The target is the autoproteolytic subunit of bacterial translesion error-prone DNA polymerase V.

Target sequence: MKVTYLGSAEVPALLRKRVCIPLYSDKVSAGFPSPAQDFVEQTLDLNELCIQHPSATFFVRTQGDSMIEAGIHSGDVLIVDRSLEAKHGDIIIACIHGEMTVKVLELRPSVLLRPKNKAYPAIPITEDSGLEVFGVVTGVVRKFDR

Starting antibody Fv, with heavy and light chains each numbered sequentially: VH: QVQLQESGPGLVKPSETLSLTCTVSGFTYDWHFIHWVRQAPGKGLEWLGVINPFADTEYNTPFTSRLTISVDTSKNQFSLKLSSVTAADTAVYYCARELRVSLPHWGQGTLVTVSS VL: EIVLTQSPDFQSVTPKEKVTITCRASQSVEKFVHWYQQKPDQSPKLLIKHASTLMSGIPSRFSGSGSGTDFTLTINSLEAEDAATYYCQQSYSYPWTFGQGTKLEIK

A model of the two together, with the target as the first chain:
Amino acid sequence: MKVTYLGSAEVPALLRKRVCIPLYSDKVSAGFPSPAQDFVEQTLDLNELCIQHPSATFFVRTQGDSMIEAGIHSGDVLIVDRSLEAKHGDIIIACIHGEMTVKVLELRPSVLLRPKNKAYPAIPITEDSGLEVFGVVTGVVRKFDR
Amino acid sequence: QVQLQESGPGLVKPSETLSLTCTVSGFTYDWHFIHWVRQAPGKGLEWLGVINPFADTEYNTPFTSRLTISVDTSKNQFSLKLSSVTAADTAVYYCARELRVSLPHWGQGTLVTVSS
Amino acid sequence: EIVLTQSPDFQSVTPKEKVTITCRASQSVEKFVHWYQQKPDQSPKLLIKHASTLMSGIPSRFSGSGSGTDFTLTINSLEAEDAATYYCQQSYSYPWTFGQGTKLEIK
Repeated sequence: MKVTYLGSAEVPALLRKRVCIPLYSDKVSAGFPSPAQDFVEQTLDLNELCIQHPSATFFVRTQGDSMIEAGIHSGDVLIVDRSLEAKHGDIIIACIHGEMTVKVLELRPSVLLRPKNKAYPAIPITEDSGLEVFGVVTGVVRKFDR
Repeated sequence: QVQLQESGPGLVKPSETLSLTCTVSGFTYDWHFIHWVRQAPGKGLEWLGVINPFADTEYNTPFTSRLTISVDTSKNQFSLKLSSVTAADTAVYYCARELRVSLPHWGQGTLVTVSS
Repeated sequence: EIVLTQSPDFQSVTPKEKVTITCRASQSVEKFVHWYQQKPDQSPKLLIKHASTLMSGIPSRFSGSGSGTDFTLTINSLEAEDAATYYCQQSYSYPWTFGQGTKLEIK
């Protein structure tokens, strides 16, 4: 799966604005006359939900289908955090054999990069592989066309 | 083998523009976050700014009006220009390549002296 | 801007002794502090990333700890080759900043 850089999540303080919108619970009962505000769990700003480290976070657009079983489709925007140490099971952006890729990192029982599409083979990692992890994918944004 | 090398004139006159190039080699791909850091003689390290793989930049606040960092991706060359220089800009200038918000790769540095 | 204050500014140390250098941030930087060694006329060398992760090829006598605002670099048994200036650096937010440096000399 190929990626195209879209931009940094860092925004100058003067240009930041919060867009806080109610997050409703699923506890609304049928036939009860409660106002909708009785079910507000909290307000939500998507940037605050999705971006923990703005100066270390960037966005990429994906191309290809090697991660569709992880819910990542061609044209999706990935939220990538450069500051995180990758753990077993994380979706990462990495370079392997000179190529940038998006895969699941597996550390046990052995180190490999796993696509989330059965049509693609896993890539075992050895000392000669030259693996370089650039960041951890922390979220996916997909905007549907209308 | 990863290598970064700074190059440029060692002497710049006051009020002129300091111009440096950083060449990055030993990588098989062109995804680089390149930082510039300087060090005045006998002083500490001062972060100047960064350029990402798509030419977006962040500059340290005192330099936002004078500093330009750019990239020529066809040559893996990164450029720094600092306009209206004074003696206070005399320093060793380093380029460094970021990985996961740390700087594991540094050039050798190049001394730039601002003098009449 | 996040200010990093190192202590001490300078220390003269006997070989084989333990050395501790501290770095205090003016606000929380979580674990995004890195330690560099710089010998005279050389580029900085990354020793420890993310507060405590030792870089490949760095002797095990070096260690780092801390989170939030207080960070420590430790050299458990100082060697003559460790005479250098040490910098902490934060990458939590732009602008990135360095501490003022700690110079170690051998007695």

Every structure and binding outcome described here is predicted by computation, not measured.

## Step 1: light Tyr92Phe

Problem: Light Tyr92 makes a backbone hydrogen bond to target Ser55. Does removing its hydroxyl matter?

Solution: The substitution is predicted to be tolerated, and the starting design remains the best so far. Phe92 keeps the bond, presumably because a backbone contact does not need the side-chain hydroxyl.

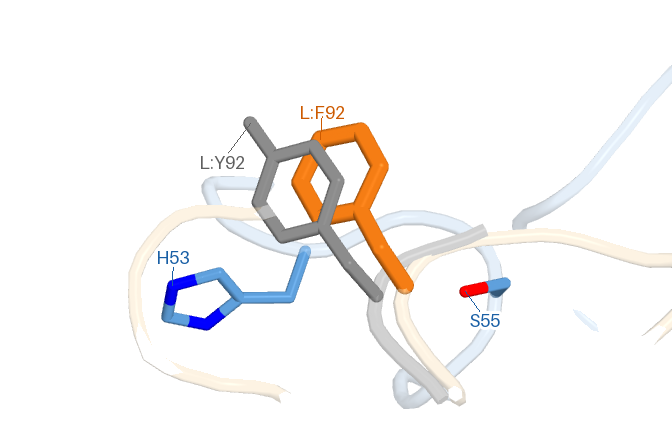
Light Tyr92Phe, with the old side chain in gray, the new one in orange, and target His53 and Ser55 in blue. Dashes in these pictures mark polar contacts in a single prediction; some don't hold up in repeat predictions, and the text doesn't count them.

## Step 2: heavy Arg100Leu

Problem: In CDR-H3, heavy Arg100 lies against target Arg82 and Phe134 and forms a salt bridge with Glu85. How does uncharged leucine compare?

Solution: Predicted binding is about the same, so arginine stays. Leu100 loses the salt bridge but touches target Arg82, Val133 and Phe134. Either nonpolar packing compensates or the bridge contributes little.

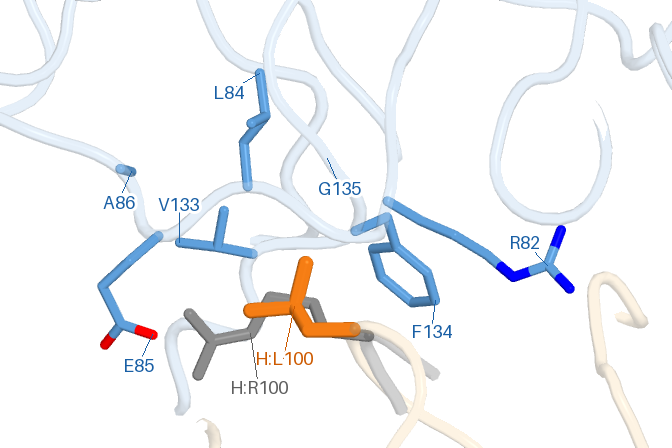
Heavy Arg100Leu near target Arg82, Glu85, Val133 and Phe134.

## Step 3: heavy Glu98Tyr

Problem: Heavy Glu98, also in CDR-H3, forms a salt bridge with target Arg82. What happens with tyrosine there?

Solution: The variant is predicted to bind far worse and is dropped. The model cannot place it reliably on the target. Losing the negative charge opposite Arg82, adding a bulky ring, or both may be responsible.

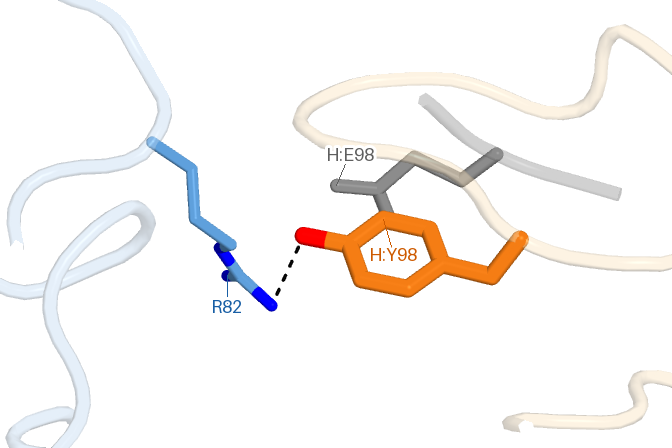
Heavy Glu98Tyr beside target Arg82.

## Step 4: heavy Glu98Gln + light Phe32Tyr

Problem: Heavy Glu98 pairs with target Arg82, while light Phe32 rests on target His53 and Ser83. What follows when the first becomes an amide and the second gains a hydroxyl?

Solution: The calculation strongly disfavors the pair, which yields no dependable bound structure and is not kept. Glutamine preserves glutamate's size but not its charge, so the lost salt bridge is a plausible cause, although light Tyr32 may contribute.

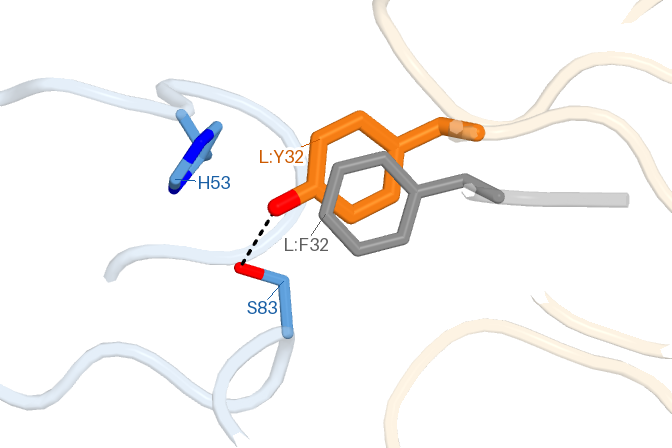
Light Phe32Tyr with target His53 and Ser83.

## Step 5: heavy Val101Phe

Problem: Heavy Val101 sits against target Ala56, Arg82 and Ser83. How does a larger hydrophobic side chain fare?

Solution: Phenylalanine is predicted to impair binding, so valine stays. The modelled complex is too uncertain to show new contacts, but the ring may be too large for this space.

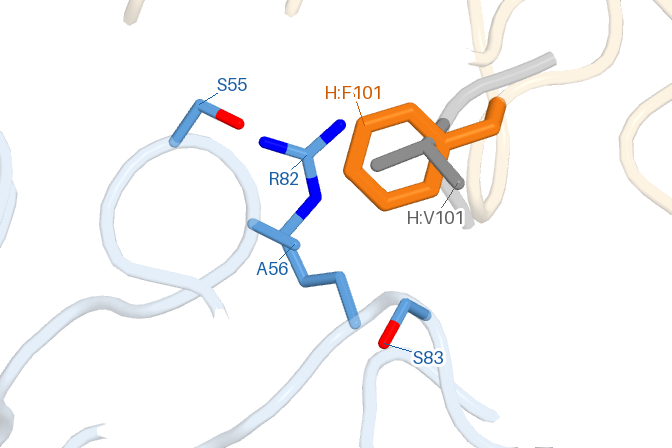
Heavy Val101Phe among target Ser55, Ala56, Arg82 and Ser83.

## Step 6: heavy Asp56Glu + light Phe32Leu

Problem: Heavy Asp56 in CDR-H2 only grazes target Tyr5, Gly7 and Ser8, and light Phe32 in CDR-L1 contacts target His53 and Ser83. What do a longer acid and a smaller hydrophobic residue do?

Solution: This variant is predicted to bind better and becomes the best design so far. Heavy Glu56 just brushes Ser8, and light Leu32 touches only Ser83. These contacts do not explain the gain, and neither substitution can be credited alone.

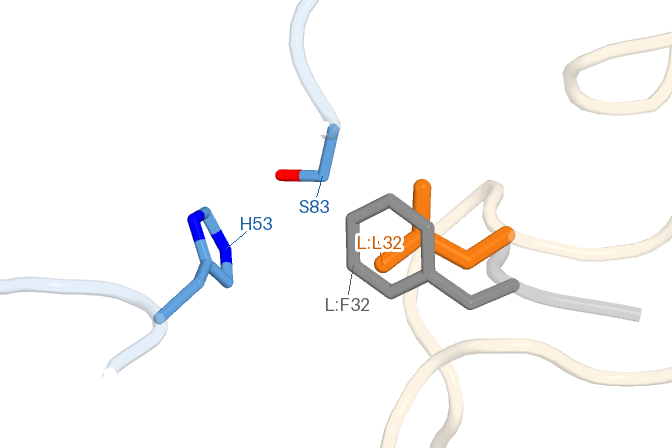
Light Phe32Leu with target His53 and Ser83.

## Step 7: light Glu30Ile + light Leu32Arg

Problem: Light Glu30 hydrogen-bonds to target His53, and light Leu32 touches target Ser83. What if the first turns nonpolar and the second positive?

Solution: The design is less likely to bind, by the model, and is set aside. Arg32 packs against and hydrogen-bonds to both His53 and Ser83, but Ile30 has no stable contact, and light Tyr92 loses its backbone bond to target Ser55. The losses seem to outweigh the new bonds.

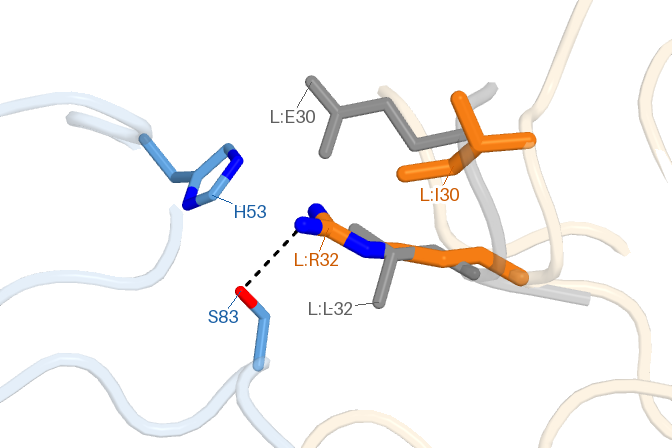
Light Glu30Ile + light Leu32Arg near target His53 and Ser83.

## Step 8: heavy Arg100Asn

Problem: In the best design so far, heavy Arg100 forms a salt bridge with target Glu85, hydrogen-bonds to the backbone of Val133, and lies against Val133 and Phe134. How does a short, neutral amide compare?

Solution: Asparagine is predicted to be advantageous and is carried forward. Of those contacts, Asn100 keeps only the backbone bond, so contacts alone do not account for the result. A shorter side chain may give up less flexibility on binding, and it removes a positive charge near target Arg82.

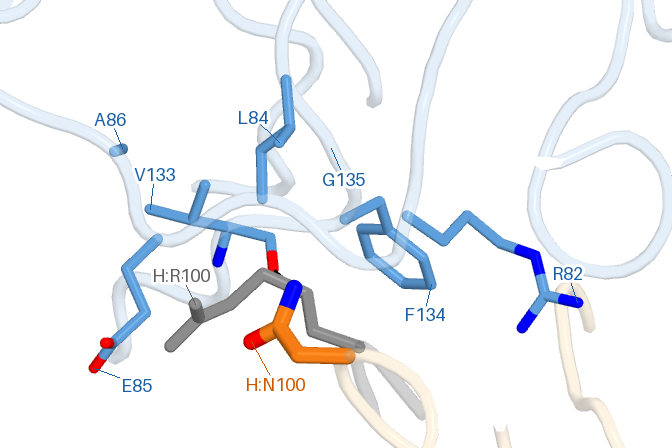
Heavy Arg100Asn near target Arg82, Glu85, Val133 and Phe134.

## Step 9: heavy Asn100Gln

Problem: Heavy Asn100 hydrogen-bonds to the backbone of target Val133. Does lengthening it by one methylene matter?

Solution: The calculation finds little difference, and asparagine stays. Gln100 bonds instead to the backbones of target Arg82 and Leu84 while touching Val133 and Phe134. Either amide apparently finds a backbone partner here.

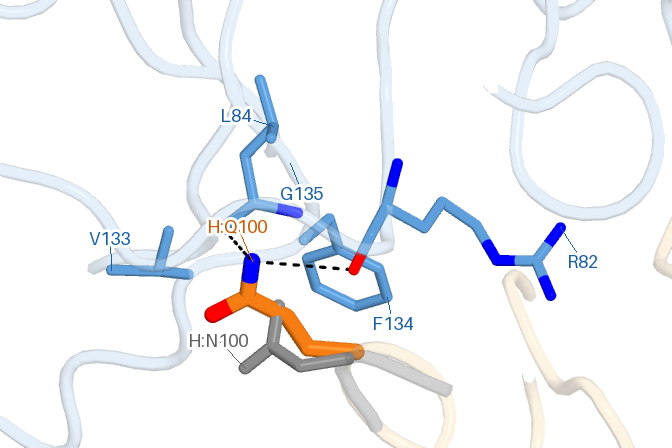
Heavy Asn100Gln with target Arg82, Leu84, Val133 and Phe134.

## Step 10: heavy Asn100Gln + light Tyr94Ser

Problem: Heavy Asn100 bonds to the target backbone at Val133, and light Tyr94 in CDR-L3 leans on target Ser55. What happens when glutamine at the first position accompanies serine at the second?

Solution: The combination is predicted to be damaging and is discarded. Heavy Gln100 bonds to the backbone of target Leu84 and touches Val133 and Phe134, while light Ser94 makes no lasting contact. Because Gln100 alone is tolerated, losing the tyrosine's packing is the likely cause.

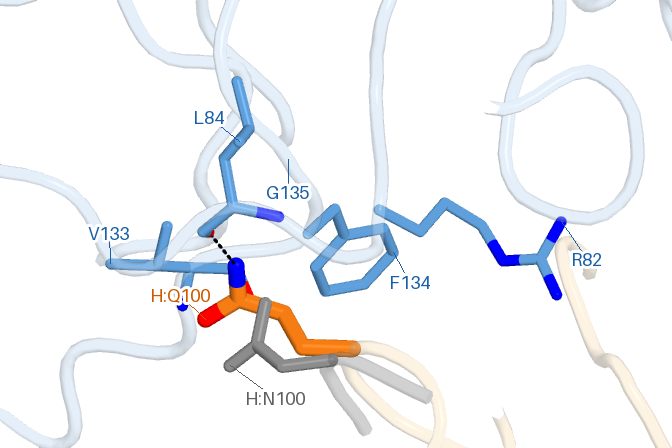
Heavy Asn100Gln beside target Arg82, Leu84, Val133 and Phe134.

## Step 11: heavy Glu56Trp + light Thr53His

Problem: Heavy Glu56 now hydrogen-bonds to target Tyr5, and light Thr53 in CDR-L2 both touches and hydrogen-bonds to target Glu85. What do aromatic rings do at these positions?

Solution: They are predicted to impair binding, and neither is kept. Heavy Trp56 trades the Tyr5 bond for packing against target Ser8. Light His53 keeps the bond to Glu85 but loses the packing. Either loss could matter.

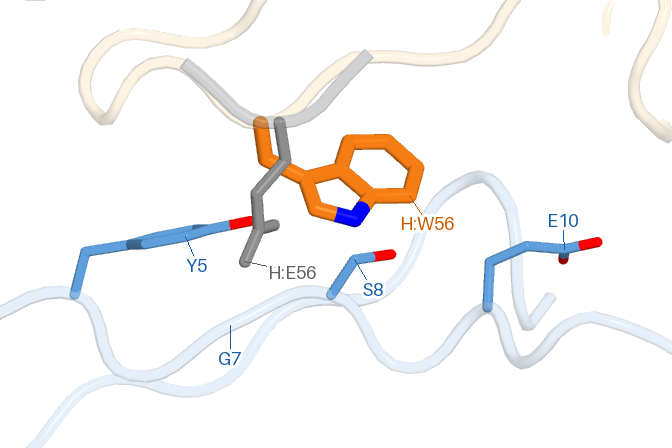
Heavy Glu56Trp near target Tyr5, Gly7, Ser8 and Glu10.

## Step 12: heavy Phe27Thr + heavy Glu98Tyr

Problem: Heavy Phe27 makes only glancing contact with target Glu132, while heavy Glu98 pairs with target Arg82. How do threonine and tyrosine fare together?

Solution: By the model, this variant is far less likely to bind, so it is dropped. Its position on the target is uncertain. Thr27's effect cannot be separated, but the result echoes steps 3 and 4, again suggesting that Arg82 needs an acidic partner.

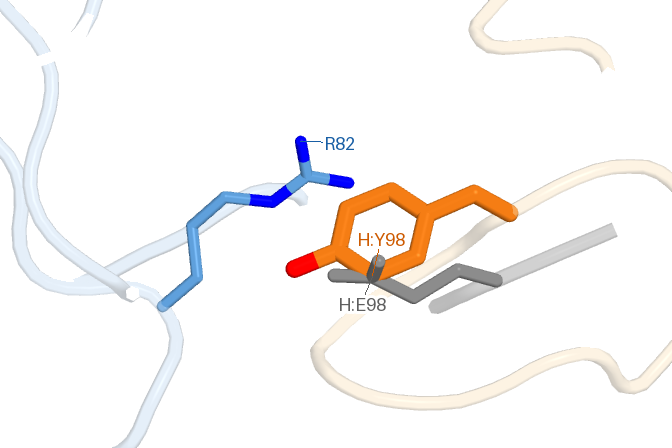
Heavy Glu98Tyr next to target Arg82.

## Step 13: heavy Tyr29His + heavy Phe54Ala

Problem: Heavy Tyr29 in CDR-H1 contacts target Cys95 and Phe134 and hydrogen-bonds to Glu132. Heavy Phe54 in CDR-H2 rests on target Tyr5. What follows from shrinking both?

Solution: The pair is favored by the calculation and gives the new best design so far. His29 keeps the packing without the hydrogen bond, and Ala54 still touches Tyr5. Elsewhere, heavy Trp31 gains contact with target Thr4, heavy Phe33 reaches target Tyr5, and heavy Glu56 bonds to the backbone of target Ser8. The smaller side chains may let both loops settle closer, though their separate contributions are unknown.

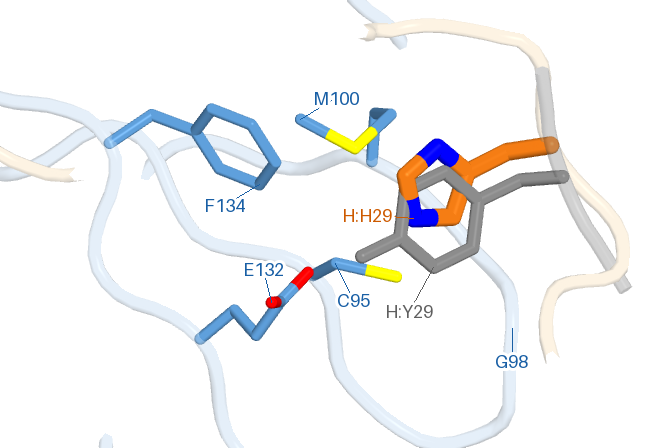
Heavy Tyr29His with target Cys95, Glu132 and Phe134.

## Step 14: heavy Thr28Ser + heavy Ala55Gly

Problem: Heavy Thr28 skims target Gly98, and heavy Ala55 has no consistent target contact. Does removing a methyl group from each matter?

Solution: The pair is predicted to be tolerated, with no clear gain, and is not carried forward. Ser28 hydrogen-bonds to the backbone of target Gly98, while heavy Gly55 still lacks a partner. The new bond appears to add little.

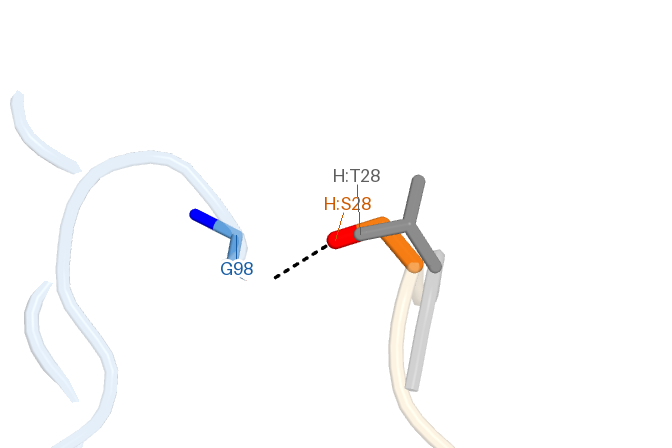
Heavy Thr28Ser beside target Gly98.

## What this target wants from a binder

The best design overall carries heavy Tyr29His + Phe54Ala + Asp56Glu + Arg100Asn and light Phe32Leu. It is predicted to bind far better than the start, with a confidently modelled interface.

Final sequence: VH: QVQLQESGPGLVKPSETLSLTCTVSGFTHDWHFIHWVRQAPGKGLEWLGVINPAAETEYNTPFTSRLTISVDTSKNQFSLKLSSVTAADTAVYYCARELNVSLPHWGQGTLVTVSS VL: EIVLTQSPDFQSVTPKEKVTITCRASQSVEKLVHWYQQKPDQSPKLLIKHASTLMSGIPSRFSGSGSGTDFTLTINSLEAEDAATYYCQQSYSYPWTFGQGTKLEIK

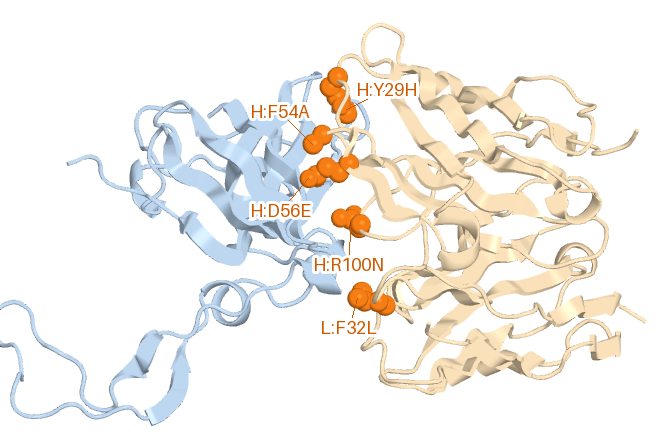
The whole final complex, with the target in pale blue, the binder in pale orange, and side chains that differ from the start as orange spheres.

The predictions most clearly favor glutamate at heavy 98, opposite target Arg82. Nearby, they favor a neutral amide at heavy 100 that reaches the target backbone, and compact valine over phenylalanine at heavy 101.

Heavy Trp31 covers a largely hydrophobic target patch that includes Val3, Phe58, Ile93 and Phe134. Heavy Phe33 and Leu99 add packing, and heavy Arg97 pairs with target Glu132. These binder positions are never varied, so their importance is inferred from modelled contacts alone.

Around them, the calculation favors heavy His29 together with Ala54, and heavy Glu56 together with light Leu32. Light 94 appears to need its ring against target Ser55, whereas light 92 accepts tyrosine or phenylalanine.

Above all, the predictions argue against removing the charge at heavy 98. They also disfavor light Ile30 with Arg32, and heavy Trp56 with light His53, both pairs that add bulk while giving up existing hydrogen bonds.